# A nanobody against an actinomycete HMA domain

The starting design is a nanobody (VHH), numbered sequentially, set against an HMA domain-containing protein from Actinomycetota.

Target: MADLVTTRFTTTGMHCGSCSMLIQMSLEDIEGVESVLADNATGLTEVVYDPDLTNPGAIVHEIVKVGYGAEVAD

Starting nanobody: QVKLQQSGGGLVQPGGSLRLSCAASESISNFALAGWYRQAPGNQRELVATILDTGRTRYADSVKGRFTISRDNAKNTVYLQMNNLEPGDTAVYYCNLLVKHEGHPPEDYWGQGTQVTVSS

The predicted pose of the binder on its target:
């Protein structure tokens, strides 16, 4: 059974609901990502994923690729 | 500056169909996401359907199986096909485009709104 990890990211430039949807749908396409919640009101993106298949660096890379800033939230 | 022109709304009986159109003034080959939102009186604007530049779609649970979002890049137009309409679908429908720019956050553009009324 896969042990899932939840990691939260600070996302910058996410100003609207369509921005959060783009991030969510793009991250959901990553192999190993189970769920994504991007909240444009707070700027936080929460990702639940299988650490055997993906990692925070790959997730940050995808967020940056679609045009936003991202870093792991403490 | 991208301008969006909506059309295709109106009054329809329950069980009927409408097709909404959202024509862009510039090529839509650059957009990352297109979406349709709706707002009924007294409610917040809610997401109805989205389509990515890859062709992947997502729908609100309330419209799955009844609504279809599509795009025609040659006509710079995004569509919402609405079938088996219900009174609860009555709202102003807004199209939205999210346009990519290298090195910058995508910019969003909104249509003017189209009234859809489902009434017996």
């Amino acid at each position: 059974m896969a042990d899932l990890v939840t990691t939260r990211f600070t996302t910058t430039g996410m100003h609207c609901g369509s921005c959060s949807m783009l991030i969510q749908m793009s991250l959901e396409d990553i192999e190993g990502v189970e769920s994504v919640l991007a909240d444009n009101a707070t700027g936080l993106t929460e990702v639940v994923y299988d650490p055997d298949l993906t990692n925070p660096g790959a997730i940050v890379h995808e967020i940056v690729k679609v045009g936003y800033g991202a870093e792991v939230a403490d | 500056q991208v301008k969006l022109q909506q059309s295709g709304g109106g009054l329809v009986q329950p069980g009927g169909s409408l097709r909404l159109s959202c024509a862009a003034s510039e090529s839509i080959s650059n957009f990352a996401l297109a979406g349709w939102y709706r707002q009924a009186p007294g409610n917040q604007r809610e997401l109805v359907a989205t389509i990515l530049d890859t062709g992947r779609t997502r729908y609100a649970d309330s419209v799955k199986g009844r609504f279809t979002i599509s795009r025609d890049n040659a006509k710079n137009t995004v569509y919402l096909q609405m079938n088996n309409l219900e009174p609860g679908d009555t709202a102003v429908y807004y199209c939205n485009l999210l346009v990519k720019h290298e090195g910058h956050p995508p910019e969003d553009y909104w249509g003017q709104g189209t009234q859809v009324t489902v009434s017996s």

The nanobody's CDR1, CDR2 and framework cover the target's helical S18, M21, L22 and M25, with CDR2 arginines pairing with target E28 and D29. CDR3 extends to the target's loops at G13, C16, G67 and Y68. All structures here, and all gains, losses and ties, are computed rather than measured.

Trial 1. For L33M in CDR1, the predicted call is no real difference in binding. Methionine keeps leucine's contacts with target M21 and L22 and adds S18, but binder Y37 loses its hydrogen bonding to S18 and binder T50 leaves M21. These shifts may cancel. The start remains the current lead.

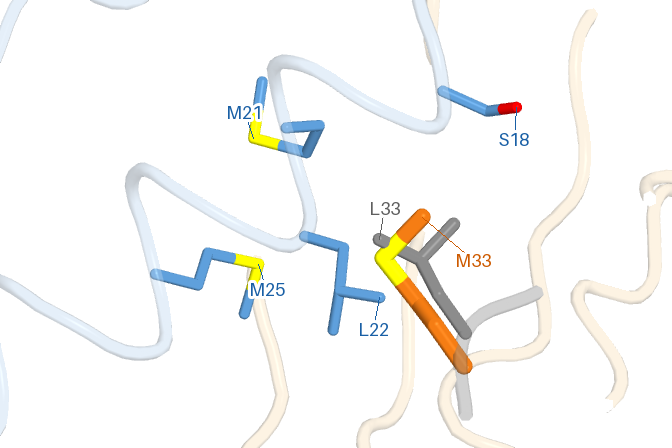
L33M near target S18, M21, L22 and M25, with the old side chain gray, the new one orange and target residues blue. Dashes in these pictures mark polar contacts in a single prediction; a bond that most other predictions lack is treated as absent in the text.

Trial 2. L33S with L52N computes as negative for binding. The leucines cover target M21, L22 and M25, and the variant has no reliable pose. Small polar side chains probably suit this greasy surface poorly.

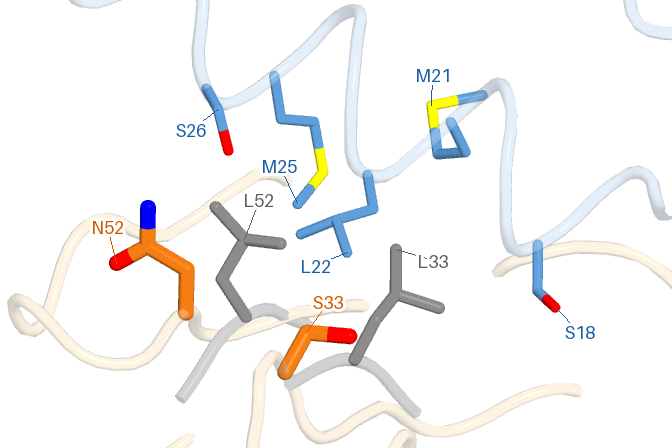
L33S and L52N near target M21, L22 and M25.

Trial 3. CDR2 is altered by T50I and R58K, and the modelled grip stays about as it was. Isoleucine adds target M25 to threonine's M21 contact. Lysine touches both methionines but lacks arginine's salt bridge to target E28, and binder L47 leaves M21. Added packing may offset the losses. Neither change is kept.

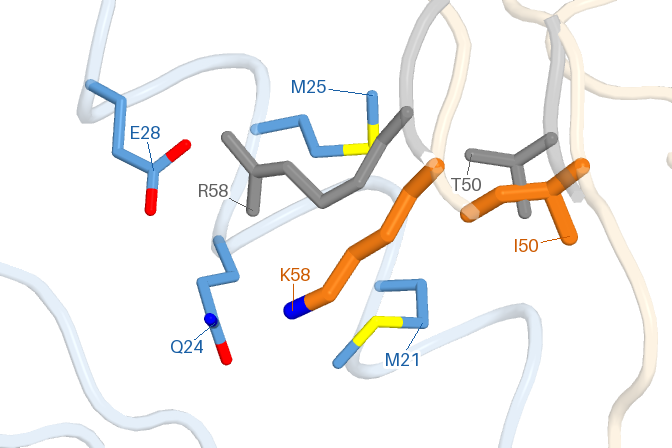
T50I and R58K near target M21, M25 and E28.

Trial 4. The R56Q variant is expected to roughly keep the affinity of the current lead. Glutamine still lies against target M25, though without the backbone hydrogen bond, and replaces the D29 salt bridge with a hydrogen bond. A charge seems dispensable here, but R56 stays.

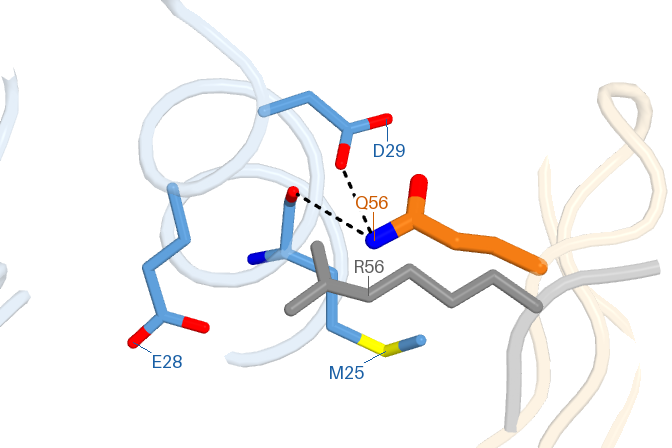
R56Q near target M25, E28 and D29.

Trial 5. For predicted binding, L98A with P106A in CDR3 is detrimental. Leucine sits against target S18, C19 and L22, and proline against G67 and Y68. The alanines may leave these surfaces underfilled, though no dependable pose shows it.

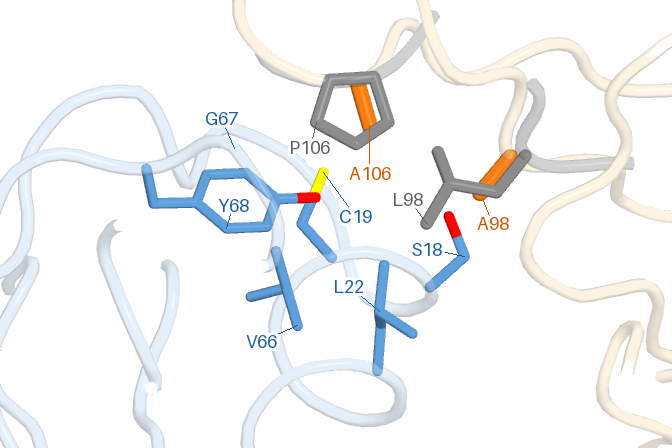
L98A and P106A near target C19, L22, G67 and Y68.

Trial 6. The L52F, R58P variant seems, in the model, to bind far less strongly than the current lead. Its placement is uncertain. Both original residues touch target M25, and proline cannot replace arginine's salt bridge to E28. It may also distort the binder's backbone.

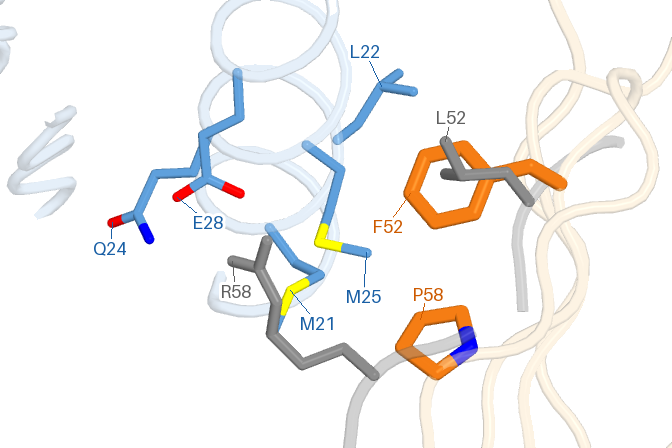
L52F and R58P near target M25 and E28.

Trial 7. For L52Y alone, the predicted call is reduced binding. No trustworthy pose emerges, but the space leucine occupies against target M25 may be too tight for an aromatic ring, which would also fit trial 6.

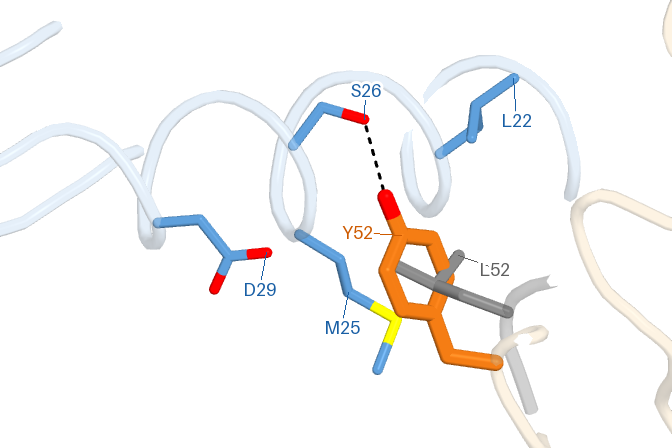
L52Y near target L22, M25 and S26.

Trial 8. L33F with P105F computes as positive for binding. F33 adds target S18 to the M21 and L22 contacts, and F105 adds T12 to G13 and Y68. Binder T50 moves from target M21 to M25, and binder D108 stops packing against C16. The rings plausibly cover more surface, though their contributions cannot be separated. This becomes the current lead.

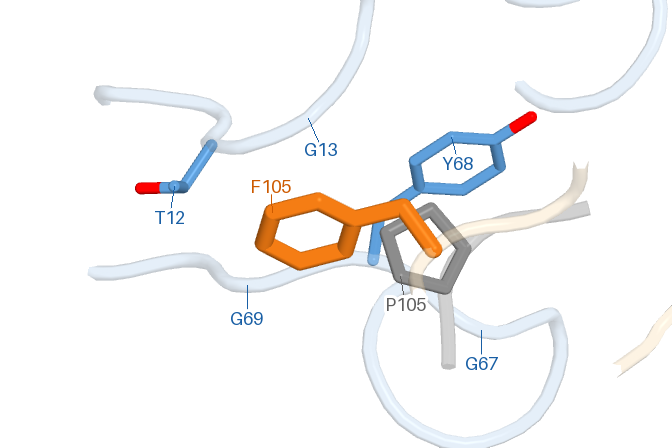
P105F near target T12, G13 and Y68.

Trial 9. CDR3 is altered by D108E, and the modelled grip tightens. In the current lead, aspartate hydrogen-bonds to target H15, whereas glutamate rests against C16. Its extra methylene may give a better fit while keeping the charge. E108 is carried forward.

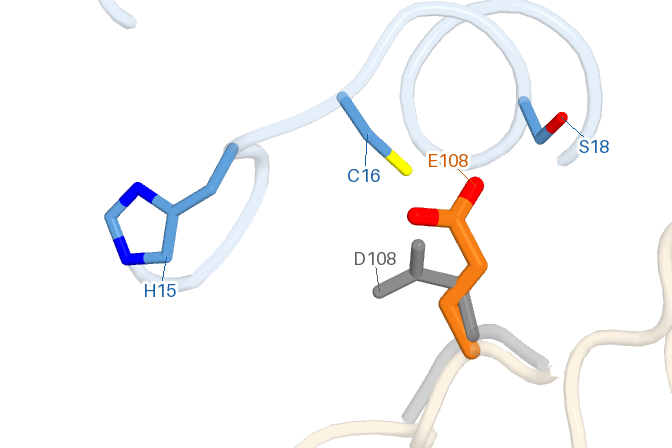
D108E near target H15, C16 and S18.

Trial 10. The F33I, L98Q variant is expected to lose much of its affinity. It has no credible pose. The changes remove the ring from target S18, M21 and L22 and put a polar amide where leucine meets C19 and L22. Either could disrupt the hydrophobic center.

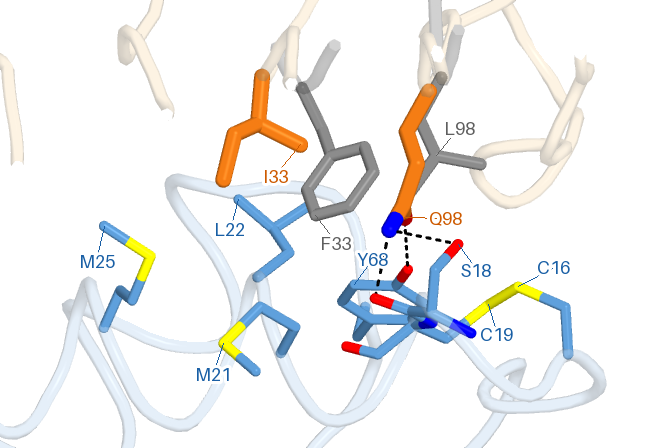
F33I and L98Q near target S18, C19, M21 and L22.

Trial 11. For predicted binding, R58Y with K100E is detrimental. Tyrosine touches target M21 and M25 but gives up the E28 salt bridge. Glutamate loses lysine's hydrogen bond to the target K65 backbone and only grazes K65 and V66. Since trial 3 tolerates losing that bridge, suspicion leans toward K100E, without proof.

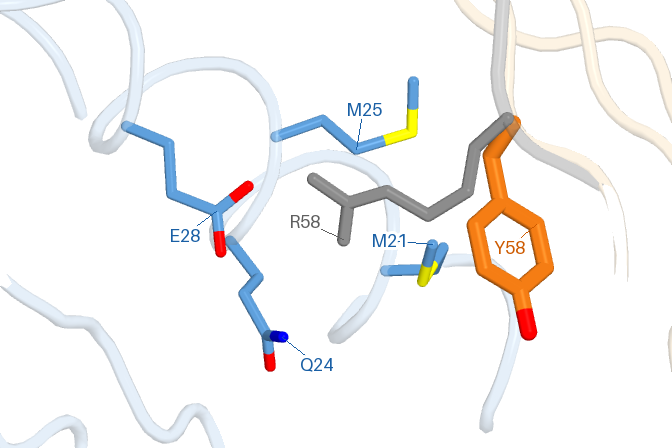
R58Y near target M21, M25 and E28.

Trial 12. The A32D, L98I variant appears, as modelled, to bind far less strongly than the current lead. Both positions keep their target partners, while binder L52 leaves target L22 and binder E108 gains a hydrogen bond to S18. The contacts hardly explain so large a drop. A charge against L22, or isoleucine's different branching, may be costly.

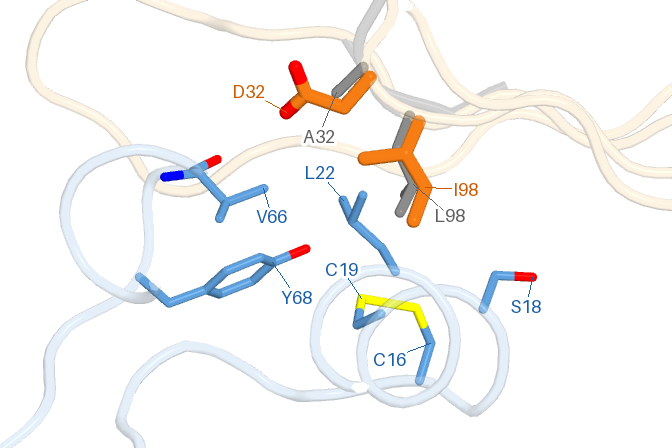
A32D and L98I near target S18, C19 and L22.

Trial 13. For L98M with P106N, the predicted call is sharply reduced binding. Methionine keeps target S18, C19 and L22. Asparagine trades proline's packing on G67 and Y68 for hydrogen bonds to Y68 and the V66 backbone. Binder E108 bonds to target S18, and binder R56 leaves M25. The new bonds may be poor compensation for lost shape and rigidity.

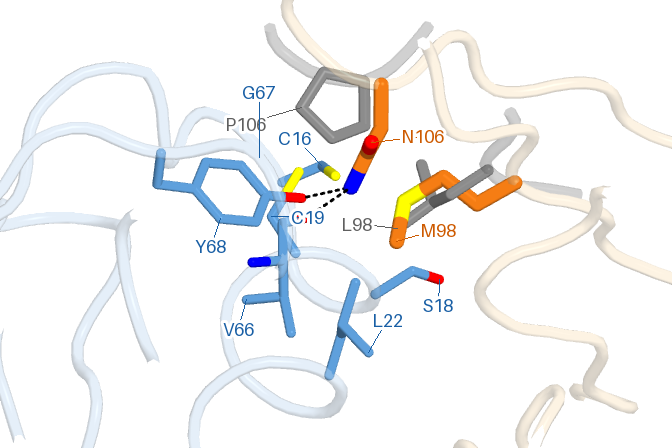
L98M and P106N near target C19, L22, V66 and Y68.

Trial 14. L52I with K100R computes as positive for binding. Isoleucine touches target L22 and M25, as leucine does in the current lead. Arginine moves the backbone hydrogen bond from target K65 to V66. Closer packing or a better-placed bond could be responsible. Both changes enter the current lead.

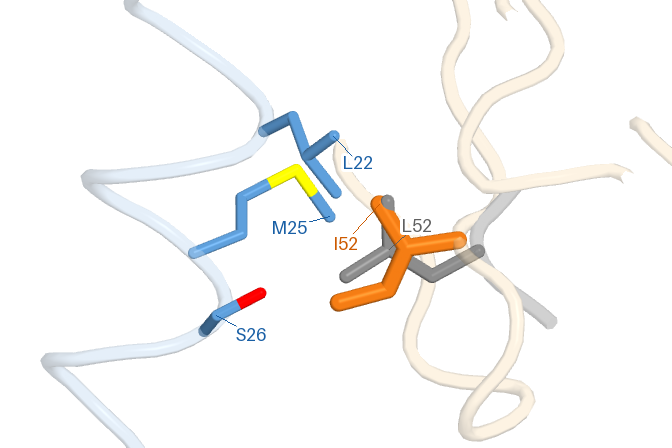
L52I near target L22, M25 and S26.

Trial 15. The binder is altered by I52L and P106N, and its modelled grip loosens. Leucine keeps target L22 and M25. Asparagine retains packing on G67 and Y68 and adds hydrogen bonds to Y68 and the V66 and G67 backbone. However, binder R100 loses its bond to target V66, and binder A32 leaves L22. Asparagine may be displacing an existing interaction, though the reversion could also matter.

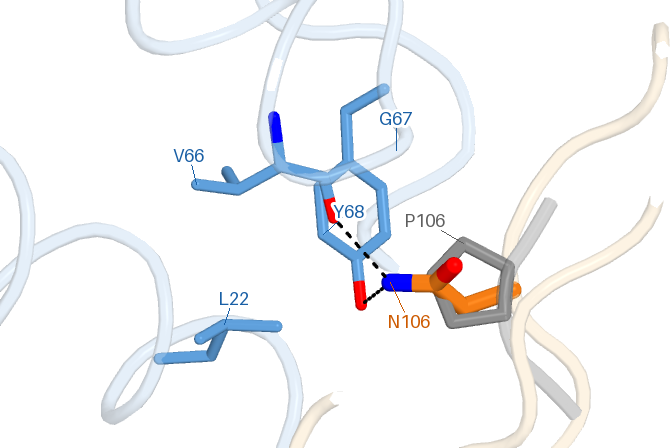
P106N near target V66, G67 and Y68.

Trial 16. The T54R, F105L variant is expected to lose affinity. Threonine only brushes target D29, while arginine touches S26 and forms salt bridges with D29 and E62. Leucine keeps target G13 and Y68 but misses T12. The new charge pairs may be too exposed to repay the lost ring.

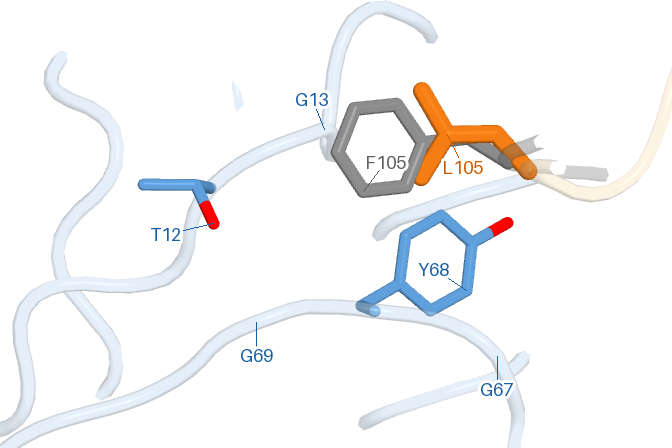
F105L near target T12, G13 and Y68.

Trial 17. For predicted binding, R56F with F105L is detrimental. In the current lead, R56 lies against target M25 and pairs with E28 and D29, whereas phenylalanine scarcely reaches M25. L105 again misses target T12. The repeat casts suspicion on F105L, but R56F also removes a polar partner from an acidic patch.

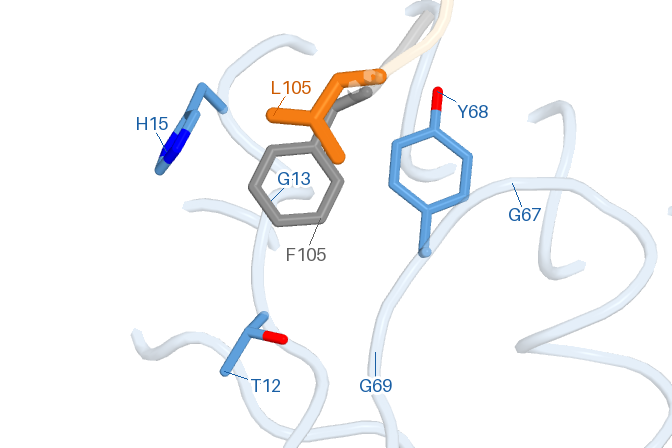
F105L near target T12, G13, H15 and Y68.

Trial 18. The P106W variant seems, by computation, to bind far less strongly than the current lead. Tryptophan keeps target G67 and Y68, reaches L22 and hydrogen-bonds to Y68. Yet binder L98 loses target L22, and binder F105 loses T12 and Y68. The bulky ring apparently crowds out its neighbors.

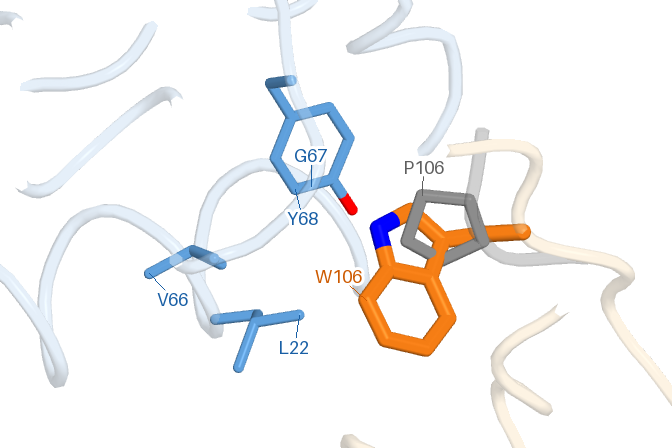
P106W near target L22, G67 and Y68.

Trial 19. For L98F with P106L, the predicted call is greatly reduced binding. F98 keeps target S18 and C19 but loses L22, and L106 keeps Y68 but loses G67. Binder A32 also leaves target L22, and binder F105 leaves T12 and G13. Larger hydrophobic residues seem to upset the fit.

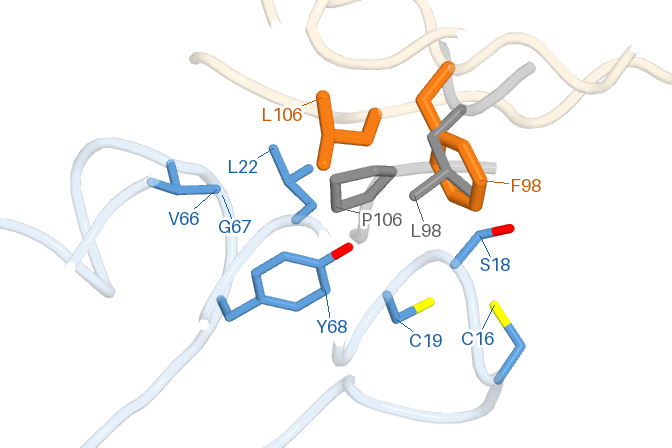
L98F and P106L near target C19, L22, G67 and Y68.

The best design is the lead from trial 14, carrying L33F, L52I, K100R, P105F and D108E. It is predicted to bind far better than the start, with a confidently modelled interface.

Final nanobody: QVKLQQSGGGLVQPGGSLRLSCAASESISNFAFAGWYRQAPGNQRELVATIIDTGRTRYADSVKGRFTISRDNAKNTVYLQMNNLEPGDTAVYYCNLLVRHEGHFPEEYWGQGTQVTVSS

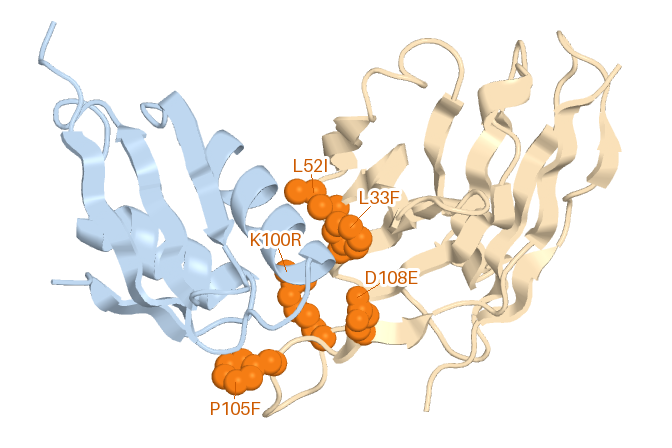
The final complex, with the target pale blue, the binder pale orange and side chains that differ from the start as orange spheres.

The predictions favor closely fitted hydrophobic cover for target C19, M21, L22 and M25, supplied by binder A32, F33, L47, I52 and L98, with binder Y37 and N96 hydrogen-bonding to target S18. Along the target's loops, they favor binder F105 against T12, G13 and Y68, compact P106 against G67 and Y68, and E108 against C16. Binder R100 donates a hydrogen bond to the target V66 backbone. Target E28 and D29 suit polar partners at binder 56 and 58, although individual salt bridges appear replaceable.

They disfavor aromatics at binder 52, bulk at 106, and polar or charged replacements in the hydrophobic center. Every variant replacing L98 or P106 fares worse, even when hydrogen bonds are gained. Most of these preferences rest on paired changes, and only the gain from D108E and the losses from L52Y and P106W are isolated.